Client: The target is an ABM domain-containing protein from Bacillaceae: MVVEHAMLIIKKELVEEFIKTINEAFPILSSSEGYLSHKLLRNKENPTQFILVVNWRNLEDHLDGFVGSAKFKKWDSILSRFYDSYPNVLHYTEVTYWV

The starting nanobody, numbered sequentially along its chain, is: EVQLVESGGGVVQPGRSLRLSCAASGFKISTSVMHWVRQAPGKGLEWIGYINYGGHTQYNPSLKSLVTISRDDSTNTLYLQMNSLRAEDTAIYYCAKAPLLLQIPGNLGVLEYWGKGTLVTVSS

Co-folded model of the target and the binder:
């Protein structure tokens, strides 16, 4: 399992519209093979910033399966106008050894 | 095997335009973050800009009015269009690939694959 963190920095005047729009767009993301789950987090210190957390079966399902697909082109075309800067996207694996 | 091959360099007169190409193999540029970087004689590396997996570009502010980065996904080729060339634009021009989806403007230390470069000489 691989965890995607996408840092979303949203134009201040468009934040409320962004929230509505991304919620309507989530079926595009969740229809991708290897998608497991997501959550959208809003930064309390700066409410124009969000983290989209997506759990993927593996890295290739995100990079080749989603980003390399027509689904991503649609996702990006719906959301890119809201970005104050293009999202920074990083990938993580869970560290469960030290509980 | 990942390879990047730049071409289109040569001698060009000041004020003219030039388009450089970067042929990519072993990966898809359409799902990558691709950069252009140059090195003038006796100087360090200078970041020009990138194009990301969404087709969005970002440029070095000092060069923004002079350059355009584009790509052709069907031929897996990255382009750099340069306009109004000056003698100070004489350099070796490189294309480079960032790892995964990383897109940090100007951070050359993270770039994992580099081409051999193509020389552009701006001379009357």

Consultant: All the structures and changes in binding I describe are predictions, not measurements.

Client: Is Asn52His with Tyr53Asn a gain-of-affinity change to the binder?

Consultant: No, predicted affinity falls sharply. In the starting design, both CDR2 residues rest against target Tyr86, and Tyr53 also meets target Val67 and Phe72. The variant has no reliable pose. Losing the aromatic ring may matter, but the two effects can't be separated.

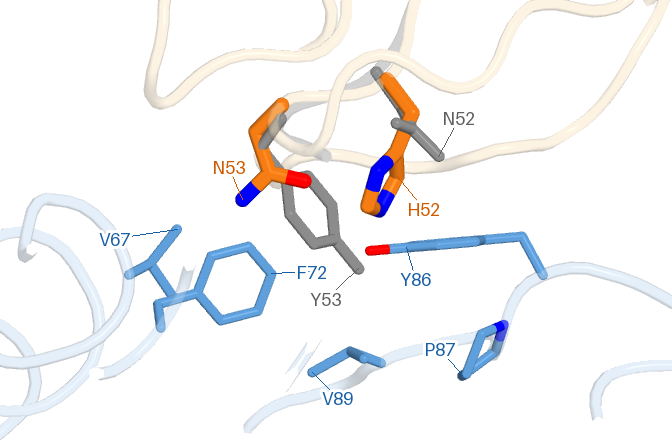
Asn52His and Tyr53Asn overlaid on the earlier pose near target Val67, Phe72 and Tyr86, with old side chains gray, new ones orange and target residues blue. Only one of the repeated predictions is pictured each time, with dashes for its possible hydrogen bonds; the text goes by what most predictions agree on, which may be fewer bonds.

Client: What's the effect of Asn52Asp with Leu102Val?

Consultant: Negative, and strongly so in the prediction. One mutation puts a charge beside target Tyr86, and the other shortens a CDR3 residue that grazes target Leu90. No dependable complex emerges to show which matters more.

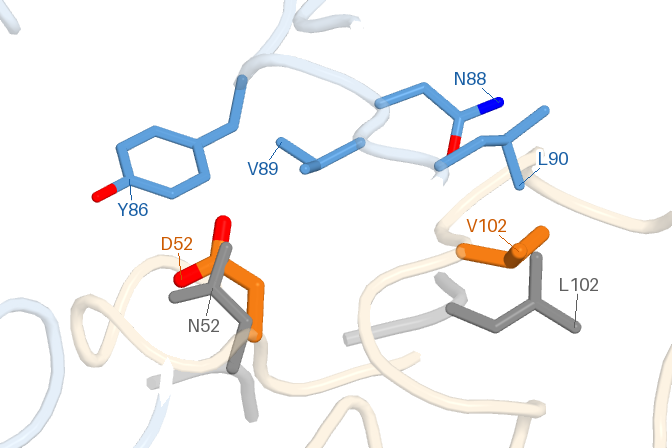
Asn52Asp and Leu102Val with target Tyr86, Asn88, Val89 and Leu90.

Client: Is Asn52Tyr with Tyr53Gly likely to strengthen binding?

Consultant: No, it is expected to weaken it greatly, and the binder's placement becomes uncertain. A tyrosine at 52 apparently can't stand in for the one at 53, which covers a hydrophobic patch of the target.

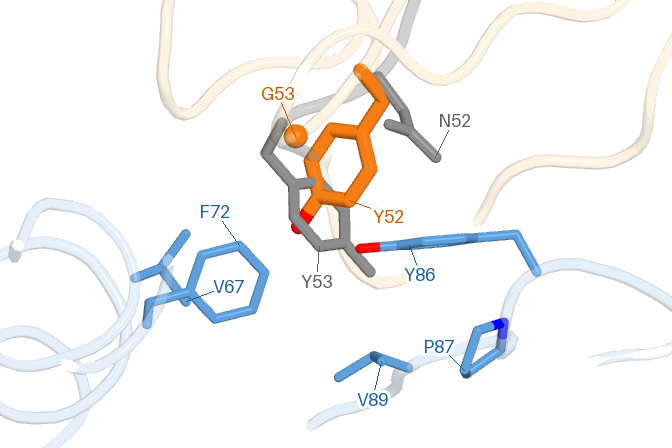
Asn52Tyr and Tyr53Gly overlaid on the earlier pose near target Val67, Phe72 and Tyr86.

Client: Verdict on Leu102Thr?

Consultant: Detrimental, as modelled. Leucine brushes target Leu90, while threonine brushes both Val89 and Leu90. Such faint contacts explain little, though a smaller, more polar side chain may suit this strand less well.

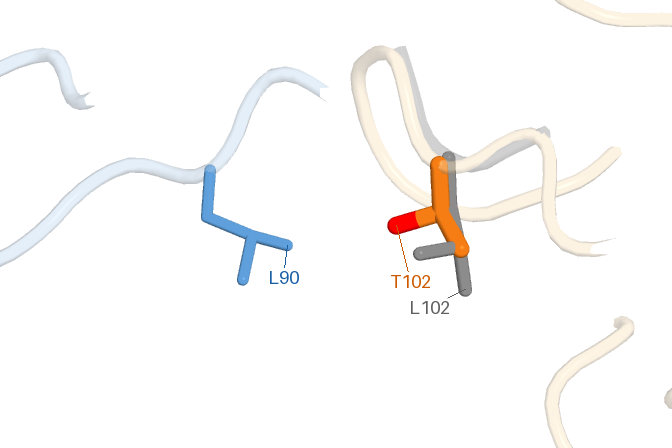
Leu102Thr beside target Leu90.

Client: Is Asn52Phe a gain-of-affinity substitution?

Consultant: No, it greatly reduces predicted affinity. Asparagine sits against target Tyr86, and replacing it is enough to leave no trustworthy pose. The site may lack room for a ring, or may need a small polar residue to shape the loop.

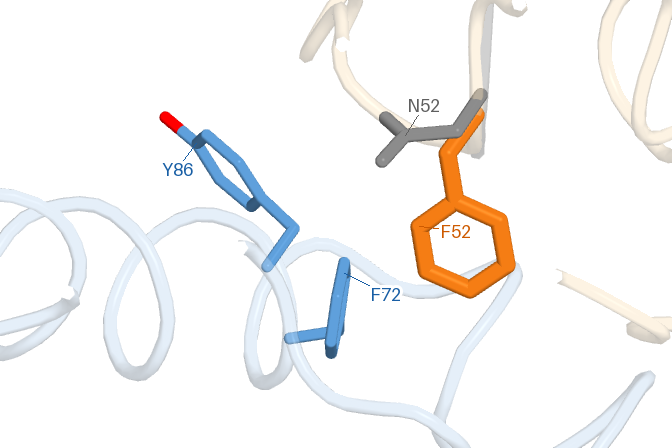
Asn52Phe with target Phe72 and Tyr86.

Client: What does Gly54Ala with Leu100Gly do to binding?

Consultant: Positive, by a large predicted margin, so this design becomes the baseline. In CDR2, Gly54 only skims the target, whereas alanine's methyl group settles against target Tyr86. In CDR3, Leu100 lightly touches target Leu59, Leu63 and His91, while glycine lies near Val89 and Leu90.

The neighbors shift too. Binder Leu101 gains a backbone-to-backbone hydrogen bond with target Val89, binder Tyr53 bonds to the backbone of target Pro87, and binder Thr31 reaches target Leu63. In exchange, binder Asn52 and Leu101 stop packing against target Tyr86 and His91, respectively, and binder His56 loses its hydrogen bond to target Asp76. Glycine may let CDR3 approach the target strand, but this design alone can't assign the credit.

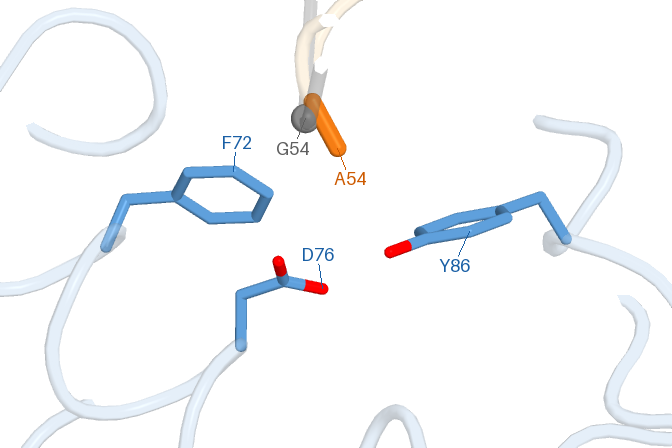
Gly54Ala with target Phe72, Asp76 and Tyr86.

Client: Is Ala54Gly with Gly109Asp likely to strengthen binding?

Consultant: No, the prediction is about neutral, and the baseline keeps Ala54 and Gly109. Position 54 loosens its contact with target Tyr86 as binder Asn52 regains its own. Position 109 in CDR3 makes no lasting contact either way. This suggests that Leu100Gly supplies most of the earlier gain.

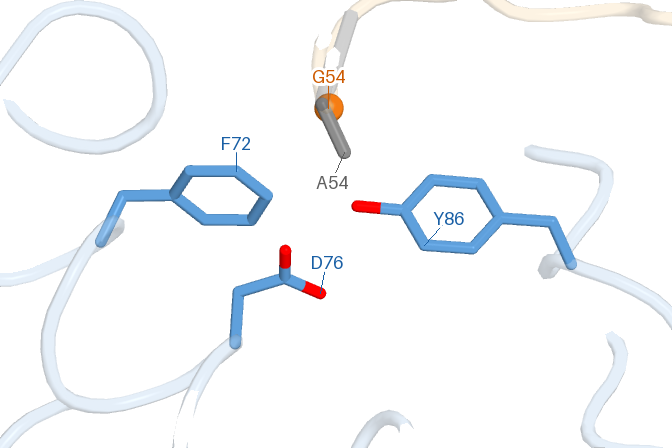
Ala54Gly with target Phe72, Asp76 and Tyr86.

Client: Verdict on Leu102Pro?

Consultant: Highly detrimental in the prediction. In the baseline, Leu102 lies against target Asn88 and Leu90, but proline gives no convincing pose. It may sacrifice that packing and also distort the backbone beside binder Leu101, which pairs with the target strand.

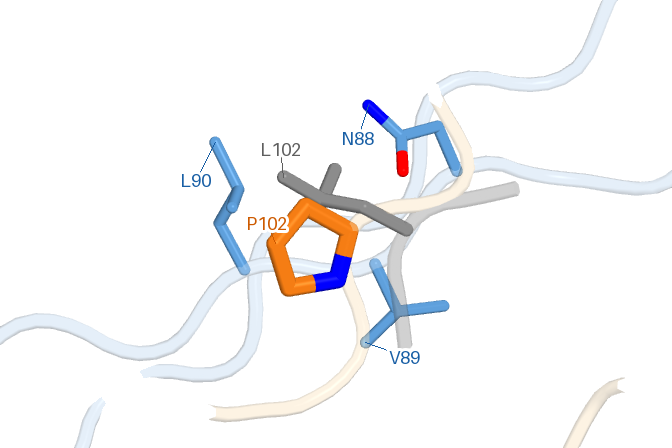
Leu102Pro with target Asn88, Val89 and Leu90.

Client: Does Tyr53Leu with Leu102Ala gain affinity?

Consultant: No, computed affinity drops steeply, with no reliable placement. Leucine lacks the ring that covers target Val67, Phe72 and Tyr86, and it has no hydroxyl to offer the backbone of target Pro87. Alanine has less reach toward target Asn88 and Leu90. Either loss could be responsible.

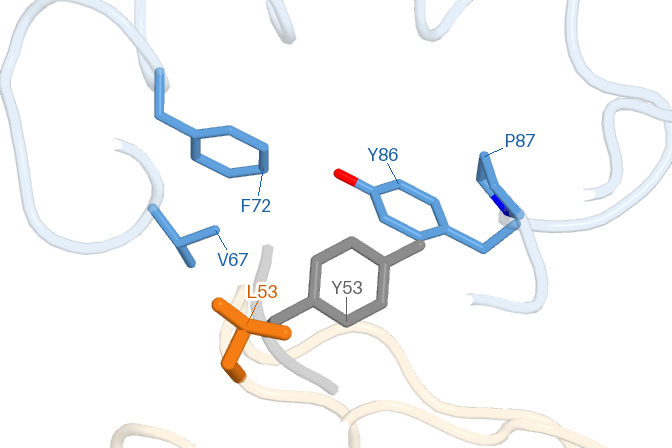
Tyr53Leu with target Val67, Phe72, Tyr86 and Pro87.

Client: What's the effect of Gly100Tyr with Leu101Met?

Consultant: Negative, with a large predicted loss. Tyrosine adds packing against target Leu59 and Leu63. Methionine keeps leucine's partners, target Leu63 and Val89, and adds His62 and Val67. However, the backbone bond to Val89 disappears, along with binder Gln103's hydrogen bond to target Asn88. Binder Thr31 and Leu102 also lose some packing. The added bulk seems a poor trade for a close fit along the strand.

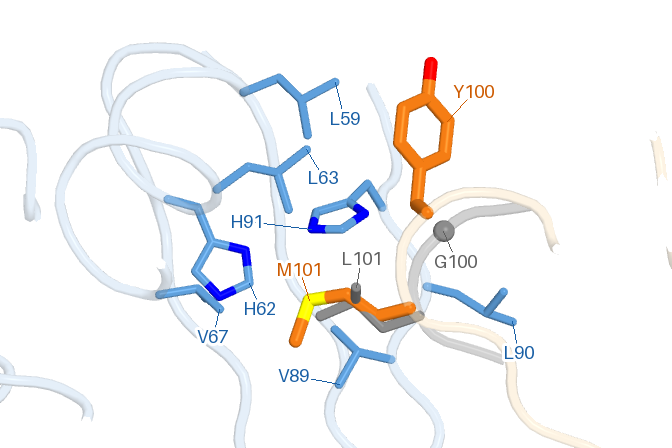
Gly100Tyr and Leu101Met with target Leu59, His62, Leu63, Val67 and Val89.

Client: Is Lys28Ile with Ala54Asp likely to strengthen binding?

Consultant: No, much weaker binding is expected. Lys28 in CDR1 rests on target Asp64, so isoleucine removes a potentially helpful positive charge. Aspartate brings a negative charge to where Ala54 meets target Tyr86. Without a credible pose, both explanations are tentative.

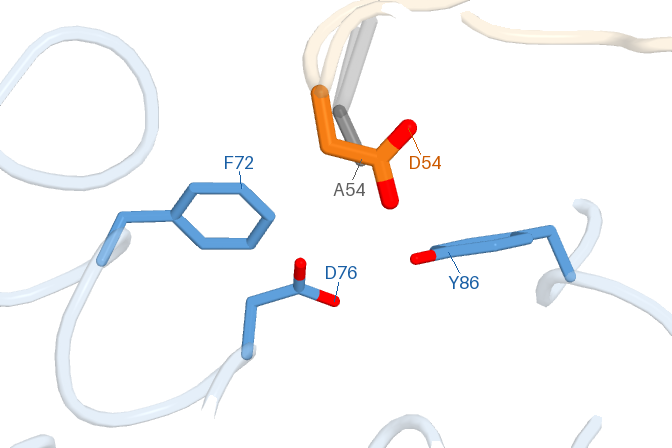
Ala54Asp overlaid on the earlier pose near target Phe72, Asp76 and Tyr86.

Client: Verdict on Gly100Phe?

Consultant: Detrimental, according to the prediction. The ring reaches target Leu59 and Leu63, and several contacts of the starting design return. But the hydrogen bonds from binder Leu101 and Tyr53 to the backbones of target Val89 and Pro87 vanish, and binder Thr31 leaves target Leu63. Since this is a single mutation, it supports the idea that bulk at 100 obstructs strand pairing.

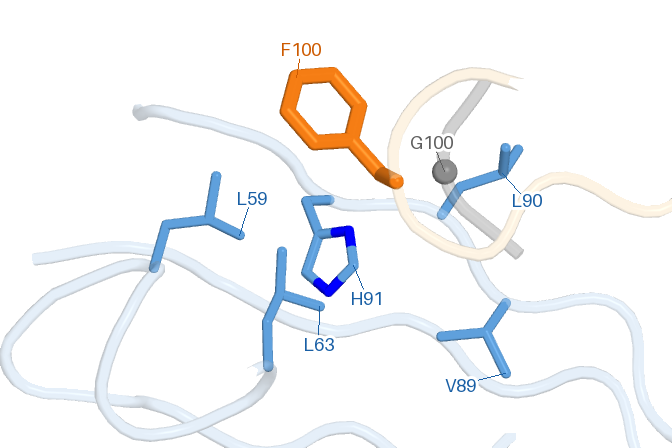
Gly100Phe with target Leu59, Leu63, Val89, Leu90 and His91.

Client: Is Gln103Asn a gain-of-affinity substitution?

Consultant: Yes, predicted affinity improves, and Asn103 joins the baseline. At this CDR3 position, both amide residues hydrogen-bond to target Asn88 and the backbone of Pro87, though asparagine gives up packing against target Tyr86 here. The contacts don't explain the gain, but a shorter side chain may cost less to hold in place.

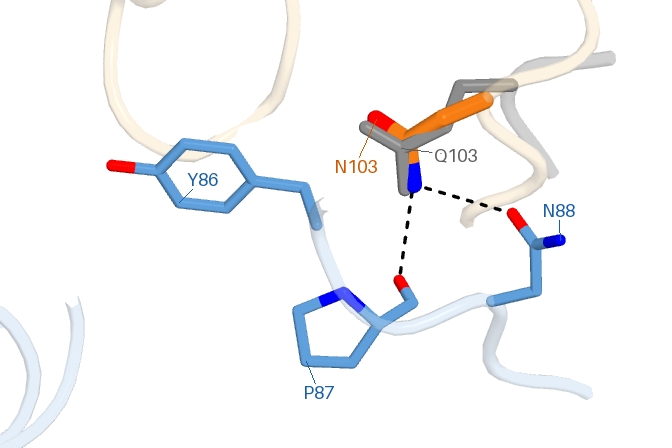
Gln103Asn with target Tyr86, Pro87 and Asn88.

Client: What's the effect of Asn52Leu with Asn103Lys?

Consultant: Negative, and heavily so as computed. Leucine presses on target Tyr86, which asparagine only grazes. Lysine bonds to the backbone of target Tyr86 instead of Pro87 and retains only part of the hydrogen bonding to Asn88. Binder His56 gains bonds to target Asp76 and Tyr86, but binder Tyr53 loses its hold on target Tyr86 and Pro87, and binder Ala54 leaves target Phe72. Either mutation could drive this rearrangement.

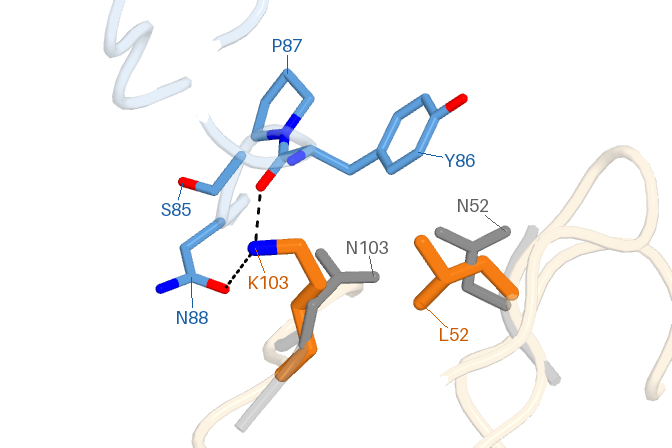
Asn52Leu and Asn103Lys with target Ser85, Tyr86, Pro87 and Asn88.

Client: Is Pro99Ile with Ile104Leu likely to strengthen binding?

Consultant: Yes, that is the prediction, and both CDR3 mutations enter the baseline. Position 99 skims target Leu90 before and after, while 104 goes from no steady contact to a light touch on target Asn88. That hardly accounts for the improvement, which might come from the loop's shape or flexibility.

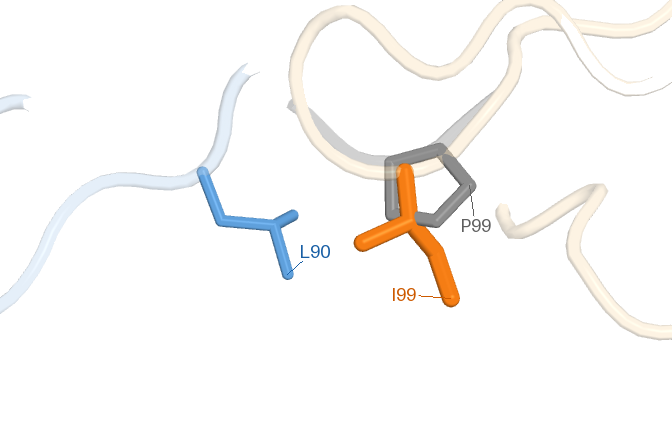
Pro99Ile beside target Leu90.

Client: Verdict on Leu104Phe?

Consultant: Neutral, as modelled, so Leu104 stays. The ring sits more fully against target Asn88 than leucine does, but covering a polar residue with a hydrophobic one may offer little.

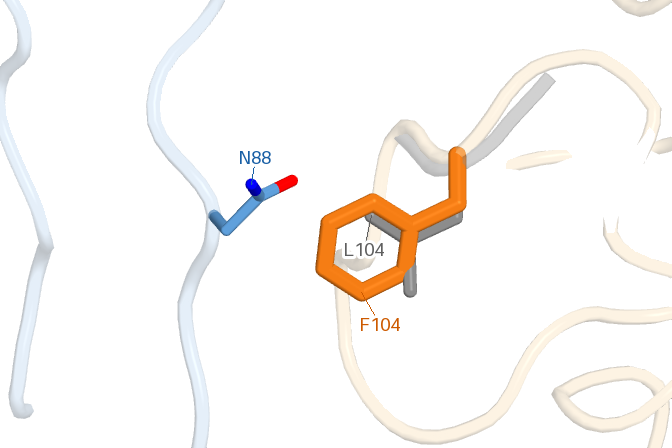
Leu104Phe beside target Asn88.

Client: Is Leu102Phe a gain-of-affinity substitution?

Consultant: No, it reduces predicted affinity. Phenylalanine keeps the contacts with target Asn88 and Leu90 and adds Val89, while binder Ile99 closes on target Leu90. These contacts don't explain the loss, though leucine's shape may simply fit better.

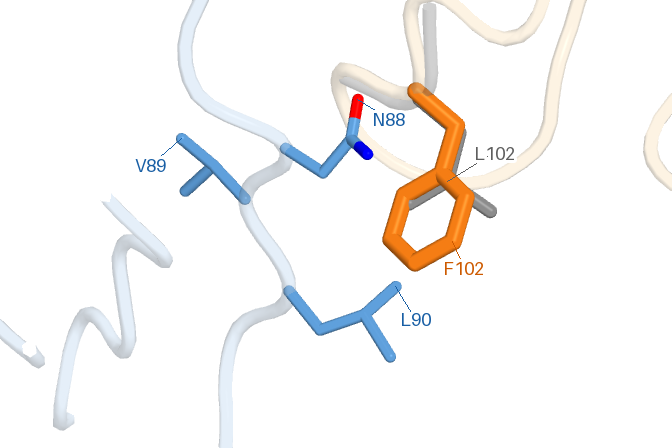
Leu102Phe with target Asn88, Val89 and Leu90.

Client: Which design comes out best overall?

Consultant: The one carrying Gly54Ala, Pro99Ile, Leu100Gly, Gln103Asn and Ile104Leu. It is predicted to bind far better than the start, with a confidently modelled interface. Its sequence is: EVQLVESGGGVVQPGRSLRLSCAASGFKISTSVMHWVRQAPGKGLEWIGYINYAGHTQYNPSLKSLVTISRDDSTNTLYLQMNSLRAEDTAIYYCAKAIGLLNLPGNLGVLEYWGKGTLVTVSS

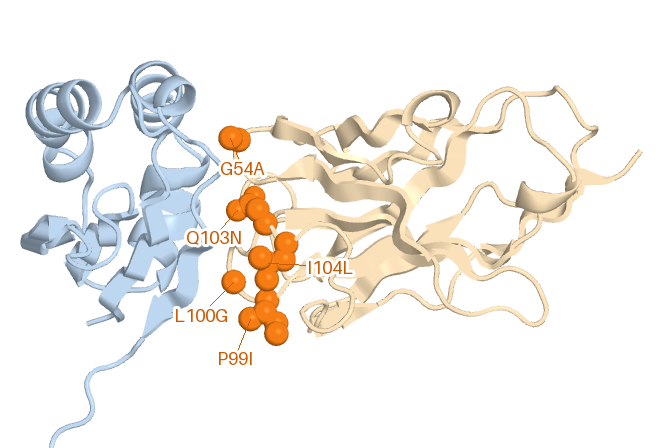
The whole final complex, with the target pale blue, the binder pale orange and side chains that differ from the start as orange spheres.

Client: So what does this target want from a binder?

Consultant: The predictions favor a CDR3 that lies close along the target from Tyr86 to Leu90. On the binder, that means glycine at 100, apparently to make room, and leucine at 101 to meet target Leu63 and pair with the backbone of Val89. Leucine at 102 covers target Asn88 and Leu90, and a short amide at 103 hydrogen-bonds to target Pro87 and Asn88. Binder Ile99 and Leu104 are favored as a pair.

In CDR2, they favor keeping Asn52 and the aromatic Tyr53, which meets target Phe72 and Tyr86 and bonds to Pro87, with alanine or glycine at 54. Binder His56 also rests on target Tyr86, while binder Lys28 and Thr31 meet the target helix at Leu63, Asp64 and Val67, though none of these three is changed on its own.

They disfavor bulk at 100, phenylalanine at 52, and threonine, proline or phenylalanine at 102. Every paired change that replaces Asn52 or Tyr53 also fares badly. Extra packing alone is a poor guide here, especially when it costs hydrogen bonds to the target's backbone.